# Mutating a nanobody against Pediococcus prebacteriocin

Target, prebacteriocin from Pediococcus (possibly one domain of it): MDKKQQEIFDLIDTAYKDPKIKQNPEISSFLLTYATELENNVEVKLVCIRISRKITYYLLAHHYVAPQALTTLYQGIAANAEKYWGLIYLY

Starting nanobody binder, numbered sequentially rather than by an antibody scheme: EVQLVESGGGLVQPGGSLRLSCVGSGRISRYKSLGWYRQAPGQEPEFLARINGGGSTEYADSVKGRFTISRDLAKSTVYLQMDYLKPEDTAVYYCNAVDKKTFNMAWGQGTQVTVSS

The predicted pose of the binder on its target:
Amino acid sequence: MDKKQQEIFDLIDTAYKDPKIKQNPEISSFLLTYATELENNVEVKLVCIRISRKITYYLLAHHYVAPQALTTLYQGIAANAEKYWGLIYLY
Amino acid sequence: EVQLVESGGGLVQPGGSLRLSCVGSGRISRYKSLGWYRQAPGQEPEFLARINGGGSTEYADSVKGRFTISRDLAKSTVYLQMDYLKPEDTAVYYCNAVDKKTFNMAWGQGTQVTVSS
């Protein structure tokens, strides 16, 4: 994986290993999906858009109740997207 | 920590209009993104509109032409003007902000909009 892919993968992997994330099948499942997309060389910008939208919808659907590791992941994804593409509009 | 409070929801007849307000406890110019989402019971959440720090806007196709997002920086307020309302617009509406520096998300508690005859 190139540097951008590795940075995003590491953020997802960190969240995936969190004990509260492991106890949440819905979150674990979609994190695994996006980590797999990176391993299969799906474009990093596209993965960032997809995962940030999934996290945002999850938070809204659960009245903002989520493991801290999930909101930390969103922050890391958003910071990397801004750094590389100047984009803040993650869906 | 910033807090967001939505208001302006209510009962309206089809074809009517409402303006939602979202007041922030701090300066909203500090945010990269300010936006509106909605969720009806038993439905997935839906993005509606956002405005960035530079003032550019984006809308979901489902509301383009009917909804307008705007802001008043002096009042720390974001607005959603909703025109030509339909029964399918019935939902709880939430505002959201993303911090410029930390990328923390802040959410309001939501305001109910009901479109019914």

All structures and changes in binding described here are computed predictions, not measurements.

1. Would p.Ser33Val, p.Thr102Val and p.Phe103Tyr help or hurt the binder's interaction with the target? Prediction: Hurt. In the starting binder, CDR3's Phe103 rests against target Gln75, Ala78, Ala79 and Glu82, while its neighbour Thr102 and CDR1's Ser33 make little contact. An added hydroxyl may suit that helical patch poorly, but the variant has no reliable pose to confirm this. The starting sequence remains the working design.

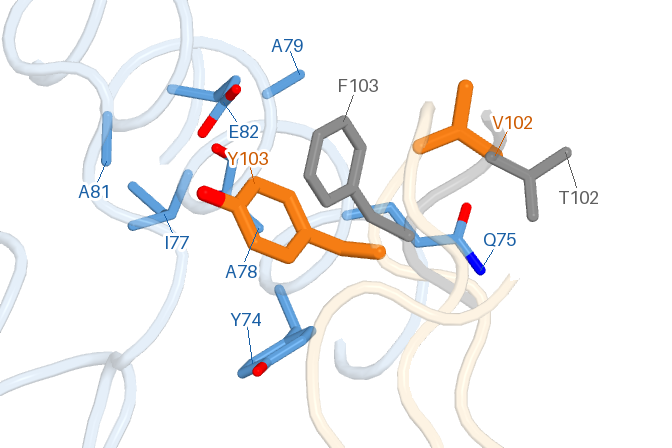
Mutations p.Phe103Tyr and p.Thr102Val overlaid on the earlier pose, with old side chains gray, new ones orange and target residues, including Gln75, Ala78 and Glu82, blue. Each close-up shows one of several predicted models, with close polar atoms joined by dashes; some don't hold up in repeat predictions, and the text doesn't count them.

2. Does the binder lose or gain affinity with p.Ser56His and p.Met105Val? Prediction: It loses affinity. Ser56 in CDR2 hydrogen-bonds to target Tyr89, and Met105 in CDR3 lies against target Leu59 and Tyr74. Valine may be too short to reach them, though the new contacts are uncertain.

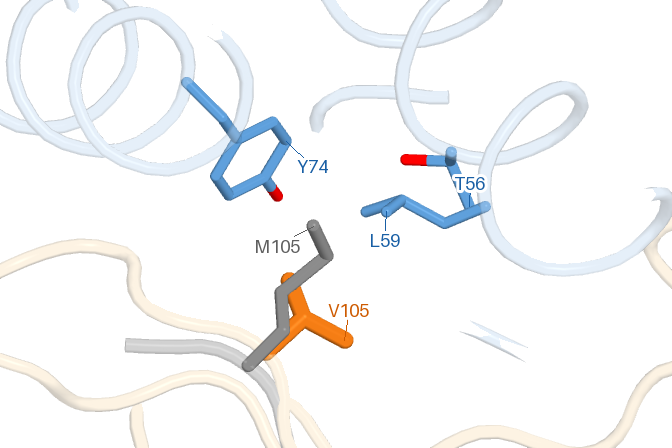
Mutation p.Met105Val on the earlier pose, beside target Thr56, Leu59 and Tyr74.

3. Would you expect p.Ser56Thr and p.Asn104Phe to loosen the binder's hold? Prediction: Yes, it loosens. Asn104 in CDR3 hydrogen-bonds to target Gln75, which a phenylalanine side chain cannot do. Threonine keeps a hydroxyl at binder position 56, but without a dependable pose neither mutation can be singled out.

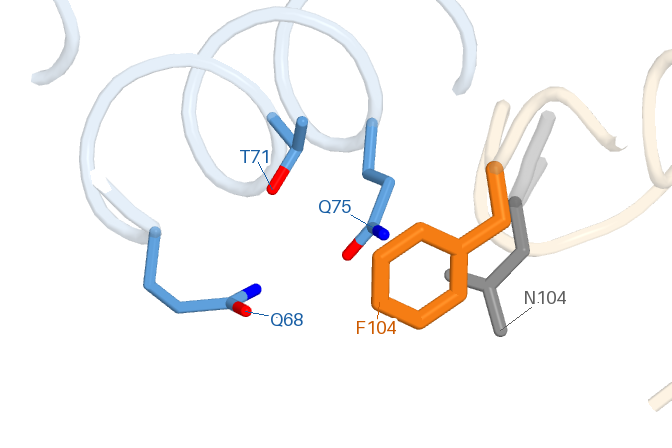
Mutation p.Asn104Phe on the earlier pose, near target Gln68, Thr71 and Gln75.

4. Do p.Arg50Glu, p.Ser56Leu and p.Thr102Glu make the binder less effective? Prediction: Yes, less effective. Arg50 in CDR2 lies against target Tyr89 and hydrogen-bonds to the backbone of target Leu90. The variant cannot be placed reliably, but glutamate cannot replace arginine as a donor, and leucine lacks Ser56's hydroxyl.

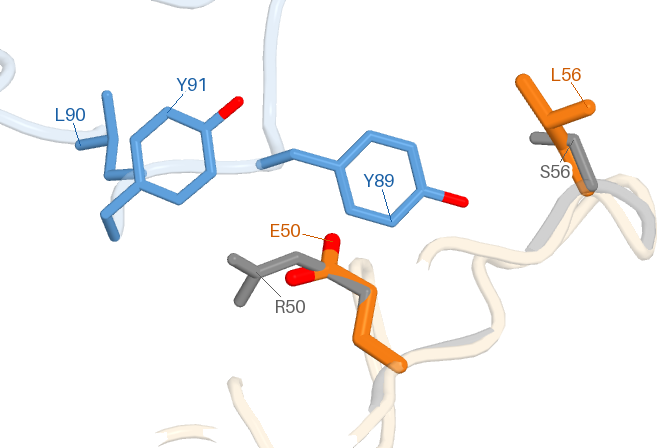
Mutations p.Arg50Glu and p.Ser56Leu on the earlier pose, with target Tyr89, Leu90 and Tyr91.

5. Would p.Ser33Arg and p.Asn104His help or hurt the interaction? Prediction: Help, greatly. Where Ser33 has no steady contact, Arg33 lies against target Leu87 and hydrogen-bonds to the backbone of Leu90 and Tyr91. Its length and donor groups plausibly secure this target loop, although its effect is not isolated. His104 only grazes target Gln75, giving up asparagine's hydrogen bond. Elsewhere, binder Lys32 gains packing against target Glu82 and Leu87, and binder Phe47 against target Tyr57. Both mutations enter the working design.

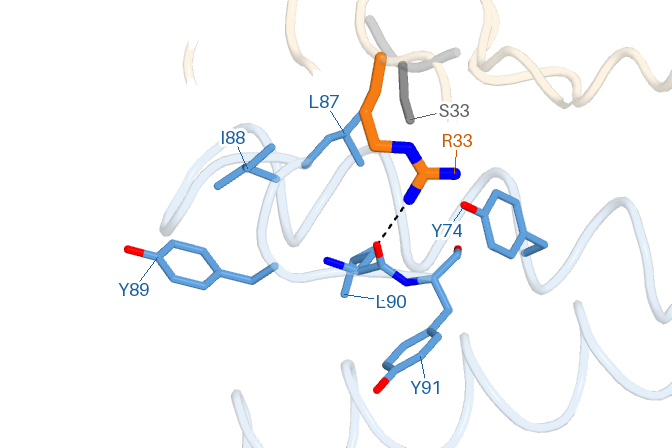
Mutation p.Ser33Arg with target Tyr74 and Leu87 through Tyr91.

6. Is affinity lost or gained with p.Arg33Ile, p.Thr57Tyr and p.Phe103Met? Prediction: Much is lost. Isoleucine cannot reproduce Arg33's bonds to the target backbone, and methionine lacks Phe103's flat ring; Thr57 in CDR2 only brushes target Ile88. No trustworthy pose emerges, so the cause remains conjecture.

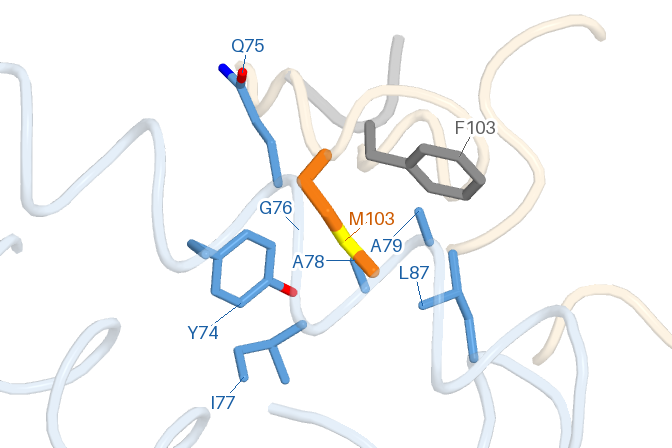
Mutation p.Phe103Met on the earlier pose, near target Gln75, Ala78 and Ala79.

7. Would p.Arg33Lys, p.Arg50Asn and p.Phe103Leu loosen the hold? Prediction: Yes, severely. In the working design, Arg50 bonds to the backbone of target Ile88, Tyr89 and Leu90. Asparagine probably falls short of that loop, while Lys33 has fewer donor groups than arginine and Leu103 less surface than phenylalanine. The new arrangement is unresolved.

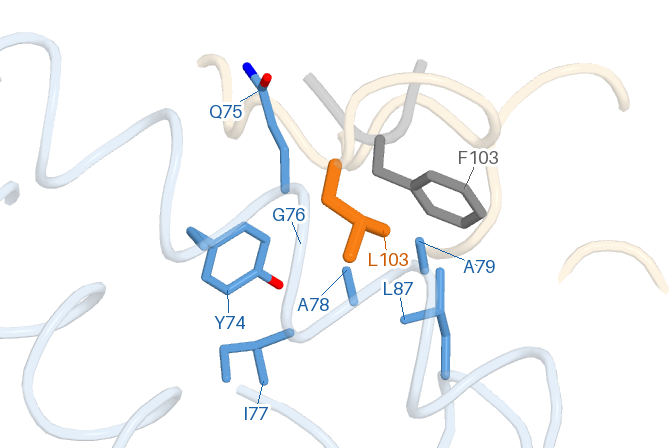
Mutation p.Phe103Leu on the earlier pose, near target Gln75, Ala78 and Leu87.

8. Do p.Lys32Tyr, p.Arg33Ser and p.His104Asn render the binder less effective? Prediction: Yes, far less. Tyr32 in CDR1 trades a salt bridge with target Glu82 for a hydrogen bond to target Tyr74, and Asn104 recovers its bond to target Gln75. Ser33, however, merely skims target Tyr91, and binder Val98 loses its packing against target Leu87. The new bonds apparently cannot make up for the lost loop contacts.

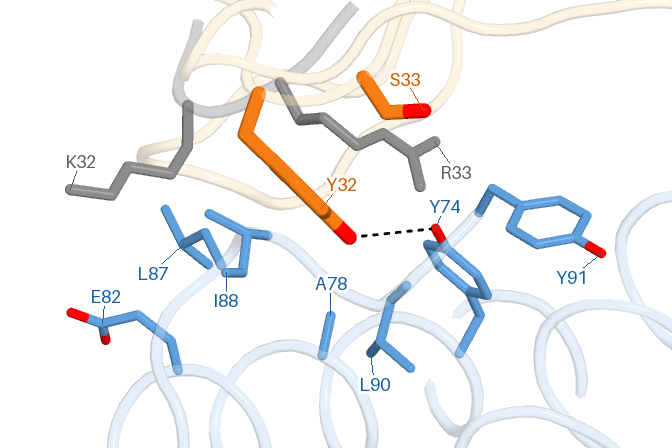
Mutations p.Lys32Tyr and p.Arg33Ser with target Tyr74, Glu82, Leu87 and Tyr91.

9. Would p.Arg33Gln, p.Arg50Asp and p.Phe103Gln help or hurt? Prediction: Hurt, badly. The binder loses both arginines that bond to the target loop, and a polar amide replaces the ring covering target Ala78 and Ala79. Any of these could matter, and the variant's placement is uncertain.

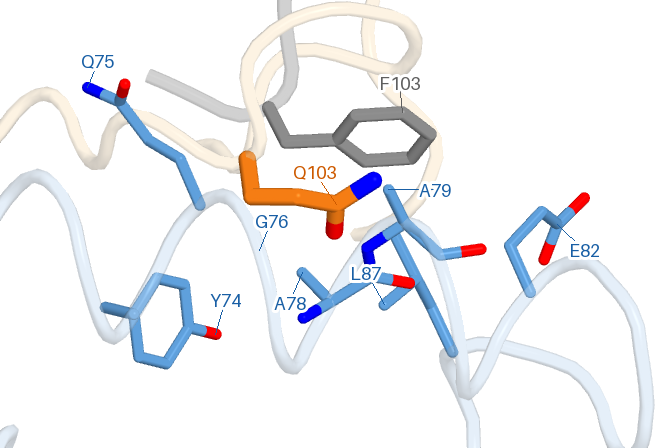
Mutation p.Phe103Gln on the earlier pose, near target Ala78, Ala79 and Glu82.

10. Does a design with p.Val98Ile and p.Phe103Met lose or gain affinity? Prediction: It loses a great deal. Val98 in CDR3 nestles against target Tyr74 and Leu87, while Phe103 covers the nearby helix. Both replacements stay hydrophobic, suggesting that shape matters too, though no reliable pose shows how.

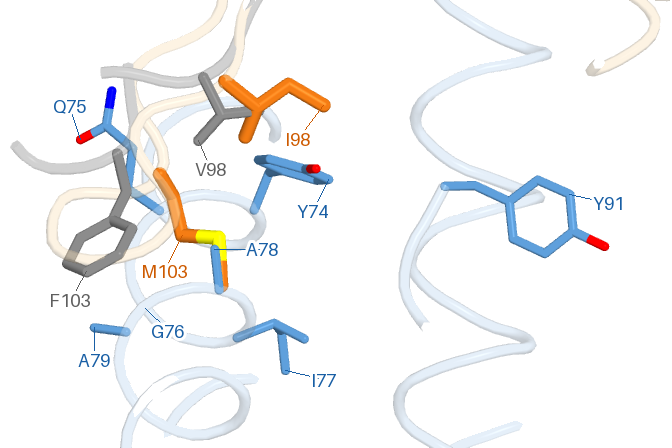
Mutations p.Phe103Met and p.Val98Ile on the earlier pose, with target Tyr74, Ala78 and Tyr91.

11. Would you expect p.Lys32His and p.His104Thr to loosen the hold? Prediction: No, it is about unchanged. His32 still rests against target Glu82 and Leu87 without lysine's salt bridge, which suggests that the bridge is dispensable. Thr104, like histidine, hardly meets target Gln75. Neither mutation is carried forward.

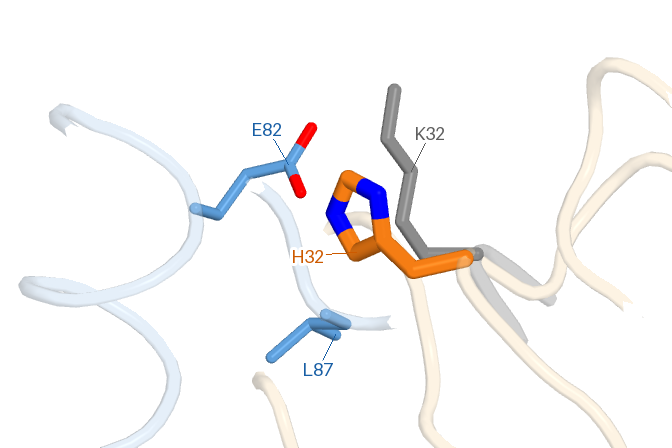
Mutation p.Lys32His with target Glu82 and Leu87.

12. Do p.Lys32Asn and p.Arg33Ser make binding less effective? Prediction: Yes, less effective. These CDR1 positions lose their contacts with target Glu82, Leu87, Leu90 and Tyr91, and the binder adopts a different pose. The shorter side chains may leave CDR1 without an anchor.

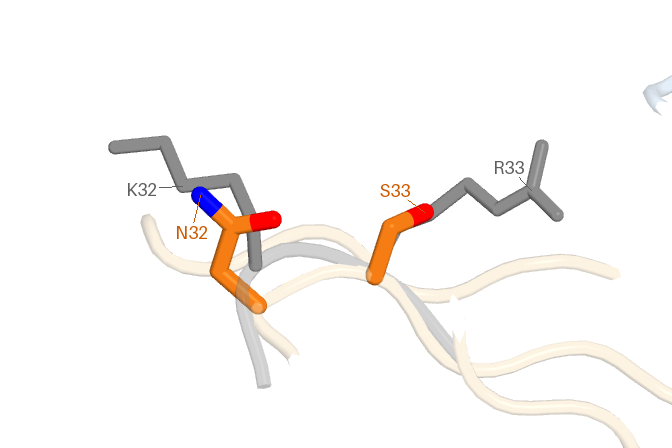
Mutations p.Arg33Ser and p.Lys32Asn, with the old binder laid onto the new pose and no target residue close enough to draw.

13. Would p.Arg50Lys, p.Thr102His and p.Phe103Tyr help or hurt? Prediction: Hurt. Lys50 keeps bonds to the backbone of target Ile88 and Leu90, but loses the bond to Tyr89 and arginine's packing. Tyr103 gains a hydrogen bond to target Glu82, yet both it and binder Arg33 lose packing against target Leu87. His102, like threonine, only grazes target Gln75. The losses along the loop seem to outweigh the added bond.

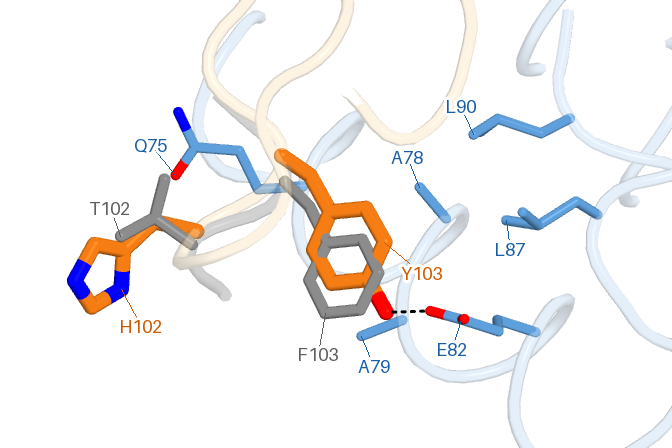
Mutations p.Phe103Tyr and p.Thr102His with target Gln75, Glu82 and Leu87.

14. Is affinity lost or gained with p.Lys32Ser, p.Ser56Thr and p.Glu58Asn? Prediction: It is gained. Ser32 stays against target Leu87 but gives up the contact with Glu82. In CDR2, Thr56 brushes target Ile88 and Asn58 rests against it, as their predecessors do. Binder Met105 loses contact with target Leu59. These contacts do not explain the gain. All three mutations join the working design.

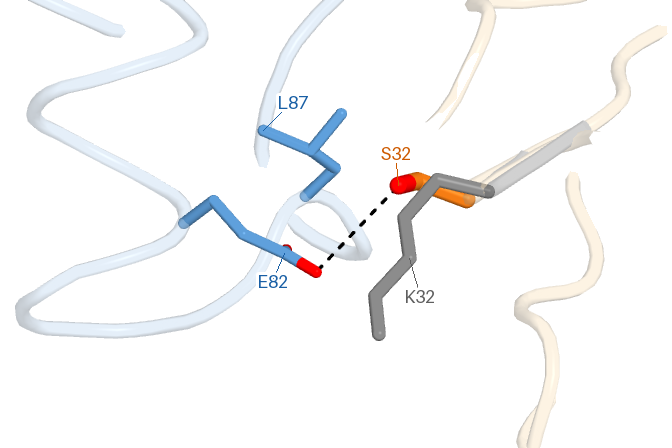
Mutation p.Lys32Ser with target Glu82 and Leu87.

15. Would p.Arg33Glu, p.Arg50Glu and p.Asn96Arg loosen the hold? Prediction: Yes, greatly. Carboxylates replace both arginines that bond to the target loop, and probably suit its backbone carbonyls poorly. Arg96 adds bulk in CDR3, where asparagine scarcely reaches target Thr56. The resulting contacts cannot be assigned with confidence.

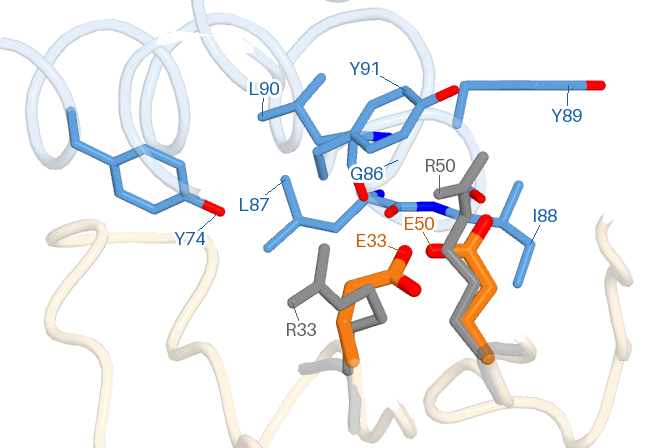
Mutations p.Arg50Glu and p.Arg33Glu on the earlier pose, with target Tyr74 and Gly86 through Tyr91.

16. Do p.Arg33Ser, p.Asn58Glu and p.Met105Gln render the binder less effective? Prediction: Yes, far less. Serine lacks Arg33's reach, Glu58 returns a charge beside target Ile88, and glutamine brings polarity where Met105 meets target Thr56 and Tyr74. Each is a possible cost, but the pose is unreliable.

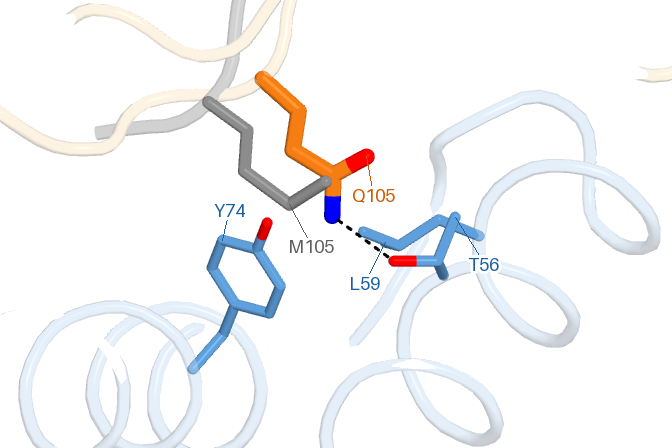
Mutation p.Met105Gln with target Thr56, Leu59 and Tyr74.

17. Would p.Arg33Ser and p.Phe103Tyr help or hurt? Prediction: Hurt, by a wide margin. Tyr103 keeps the helix contacts and adds a hydrogen bond to target Glu82, but Ser33 only skims target Ile88. Binder Arg50 also loses its packing against target Ile88 and its bond to Tyr89, and binder Tyr37 parts from target Leu60. Poorer anchoring of the loop is a likely cause.

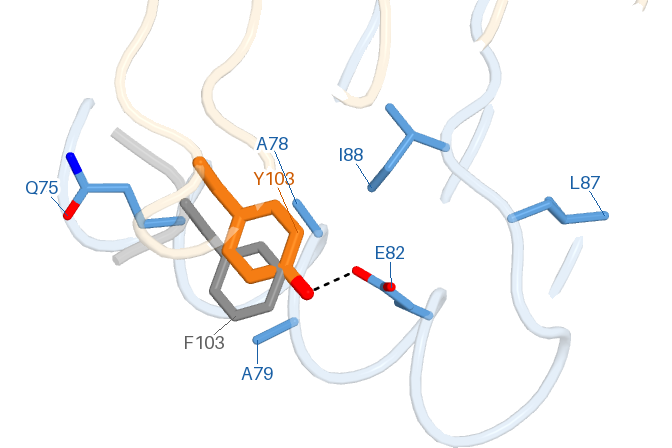
Mutation p.Phe103Tyr with target Gln75, Ala78, Ala79 and Glu82.

18. Does the binder lose or gain affinity with p.Arg33Leu and p.Phe103His? Prediction: It loses heavily. Leucine's side chain cannot hydrogen-bond to target Leu90 and Tyr91, and histidine offers the target's alanines a smaller, more polar ring. With no dependable pose, both explanations are tentative.

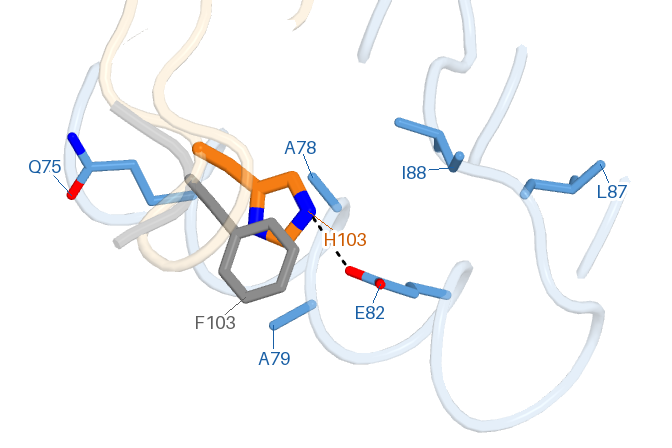
Mutation p.Phe103His with target Gln75, Ala78, Ala79 and Glu82.

19. Would you expect p.Ser32Asp, p.Thr57Leu and p.Val98Thr to loosen the hold? Prediction: Yes, sharply. Asp32 puts a negative charge near target Glu82, probably causing repulsion. Polar Thr98 only grazes target Tyr74 and Leu87, where valine packs, and Leu57 makes no steady contact. Binder Arg33 gains a bond to target Tyr74 but loses its bond to Leu90, while binder Asn58 leaves target Ile88. The working design stays as it is.

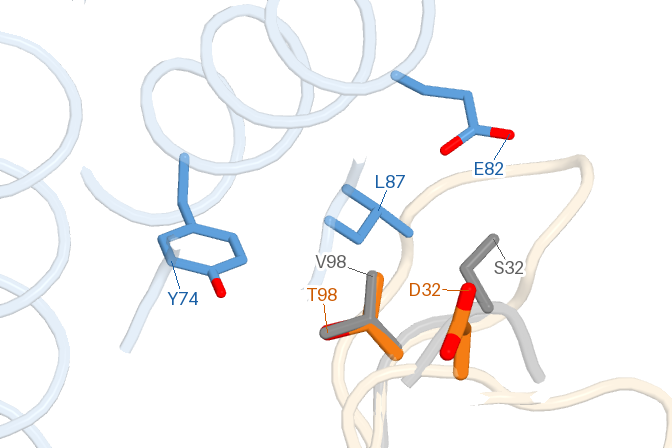
Mutations p.Ser32Asp and p.Val98Thr with target Tyr74, Glu82 and Leu87.

The best overall is design 14, which carries p.Lys32Ser, p.Ser33Arg, p.Ser56Thr, p.Glu58Asn and p.Asn104His. It has a confidently modelled interface and is predicted to bind far better than the starting nanobody.

Final sequence: EVQLVESGGGLVQPGGSLRLSCVGSGRISRYSRLGWYRQAPGQEPEFLARINGGGTTNYADSVKGRFTISRDLAKSTVYLQMDYLKPEDTAVYYCNAVDKKTFHMAWGQGTQVTVSS

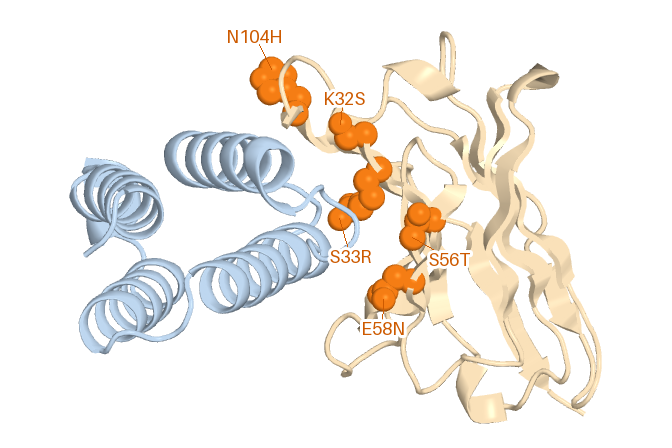
The final complex, with the target pale blue, the binder pale orange and side chains that differ from the start as orange spheres.

What does this target want from a binder? The predictions favor arginine at binder positions 33 and 50, where long hydrogen-bond donors can lie along the target's Leu87 to Tyr91 loop and reach its backbone. They also favor hydrophobic side chains of the existing shapes in CDR3: Phe103 over target Gln75, Ala78, Ala79 and Glu82, with Val98 and Met105 beside target Tyr74. Every design replacing one of these binder residues fares worse, although mutations always come in groups, so individual contributions are inferred.

The binder's framework residues Tyr37, Pro45, Phe47, Tyr94 and Trp107 present a largely aromatic surface to target Thr56, Tyr57, Leu60 and Tyr64, but no design tests alternatives. Binder positions 32 and 104 appear more tolerant, accepting serine or histidine at the former and histidine or threonine at the latter.

The predictions argue against acidic side chains at binder positions 32, 33 and 50, against shortening either arginine, and against making the hydrophobic CDR3 contacts more polar. In these designs, an extra hydrogen bond to a target helix does not appear to repay lost contact with the loop.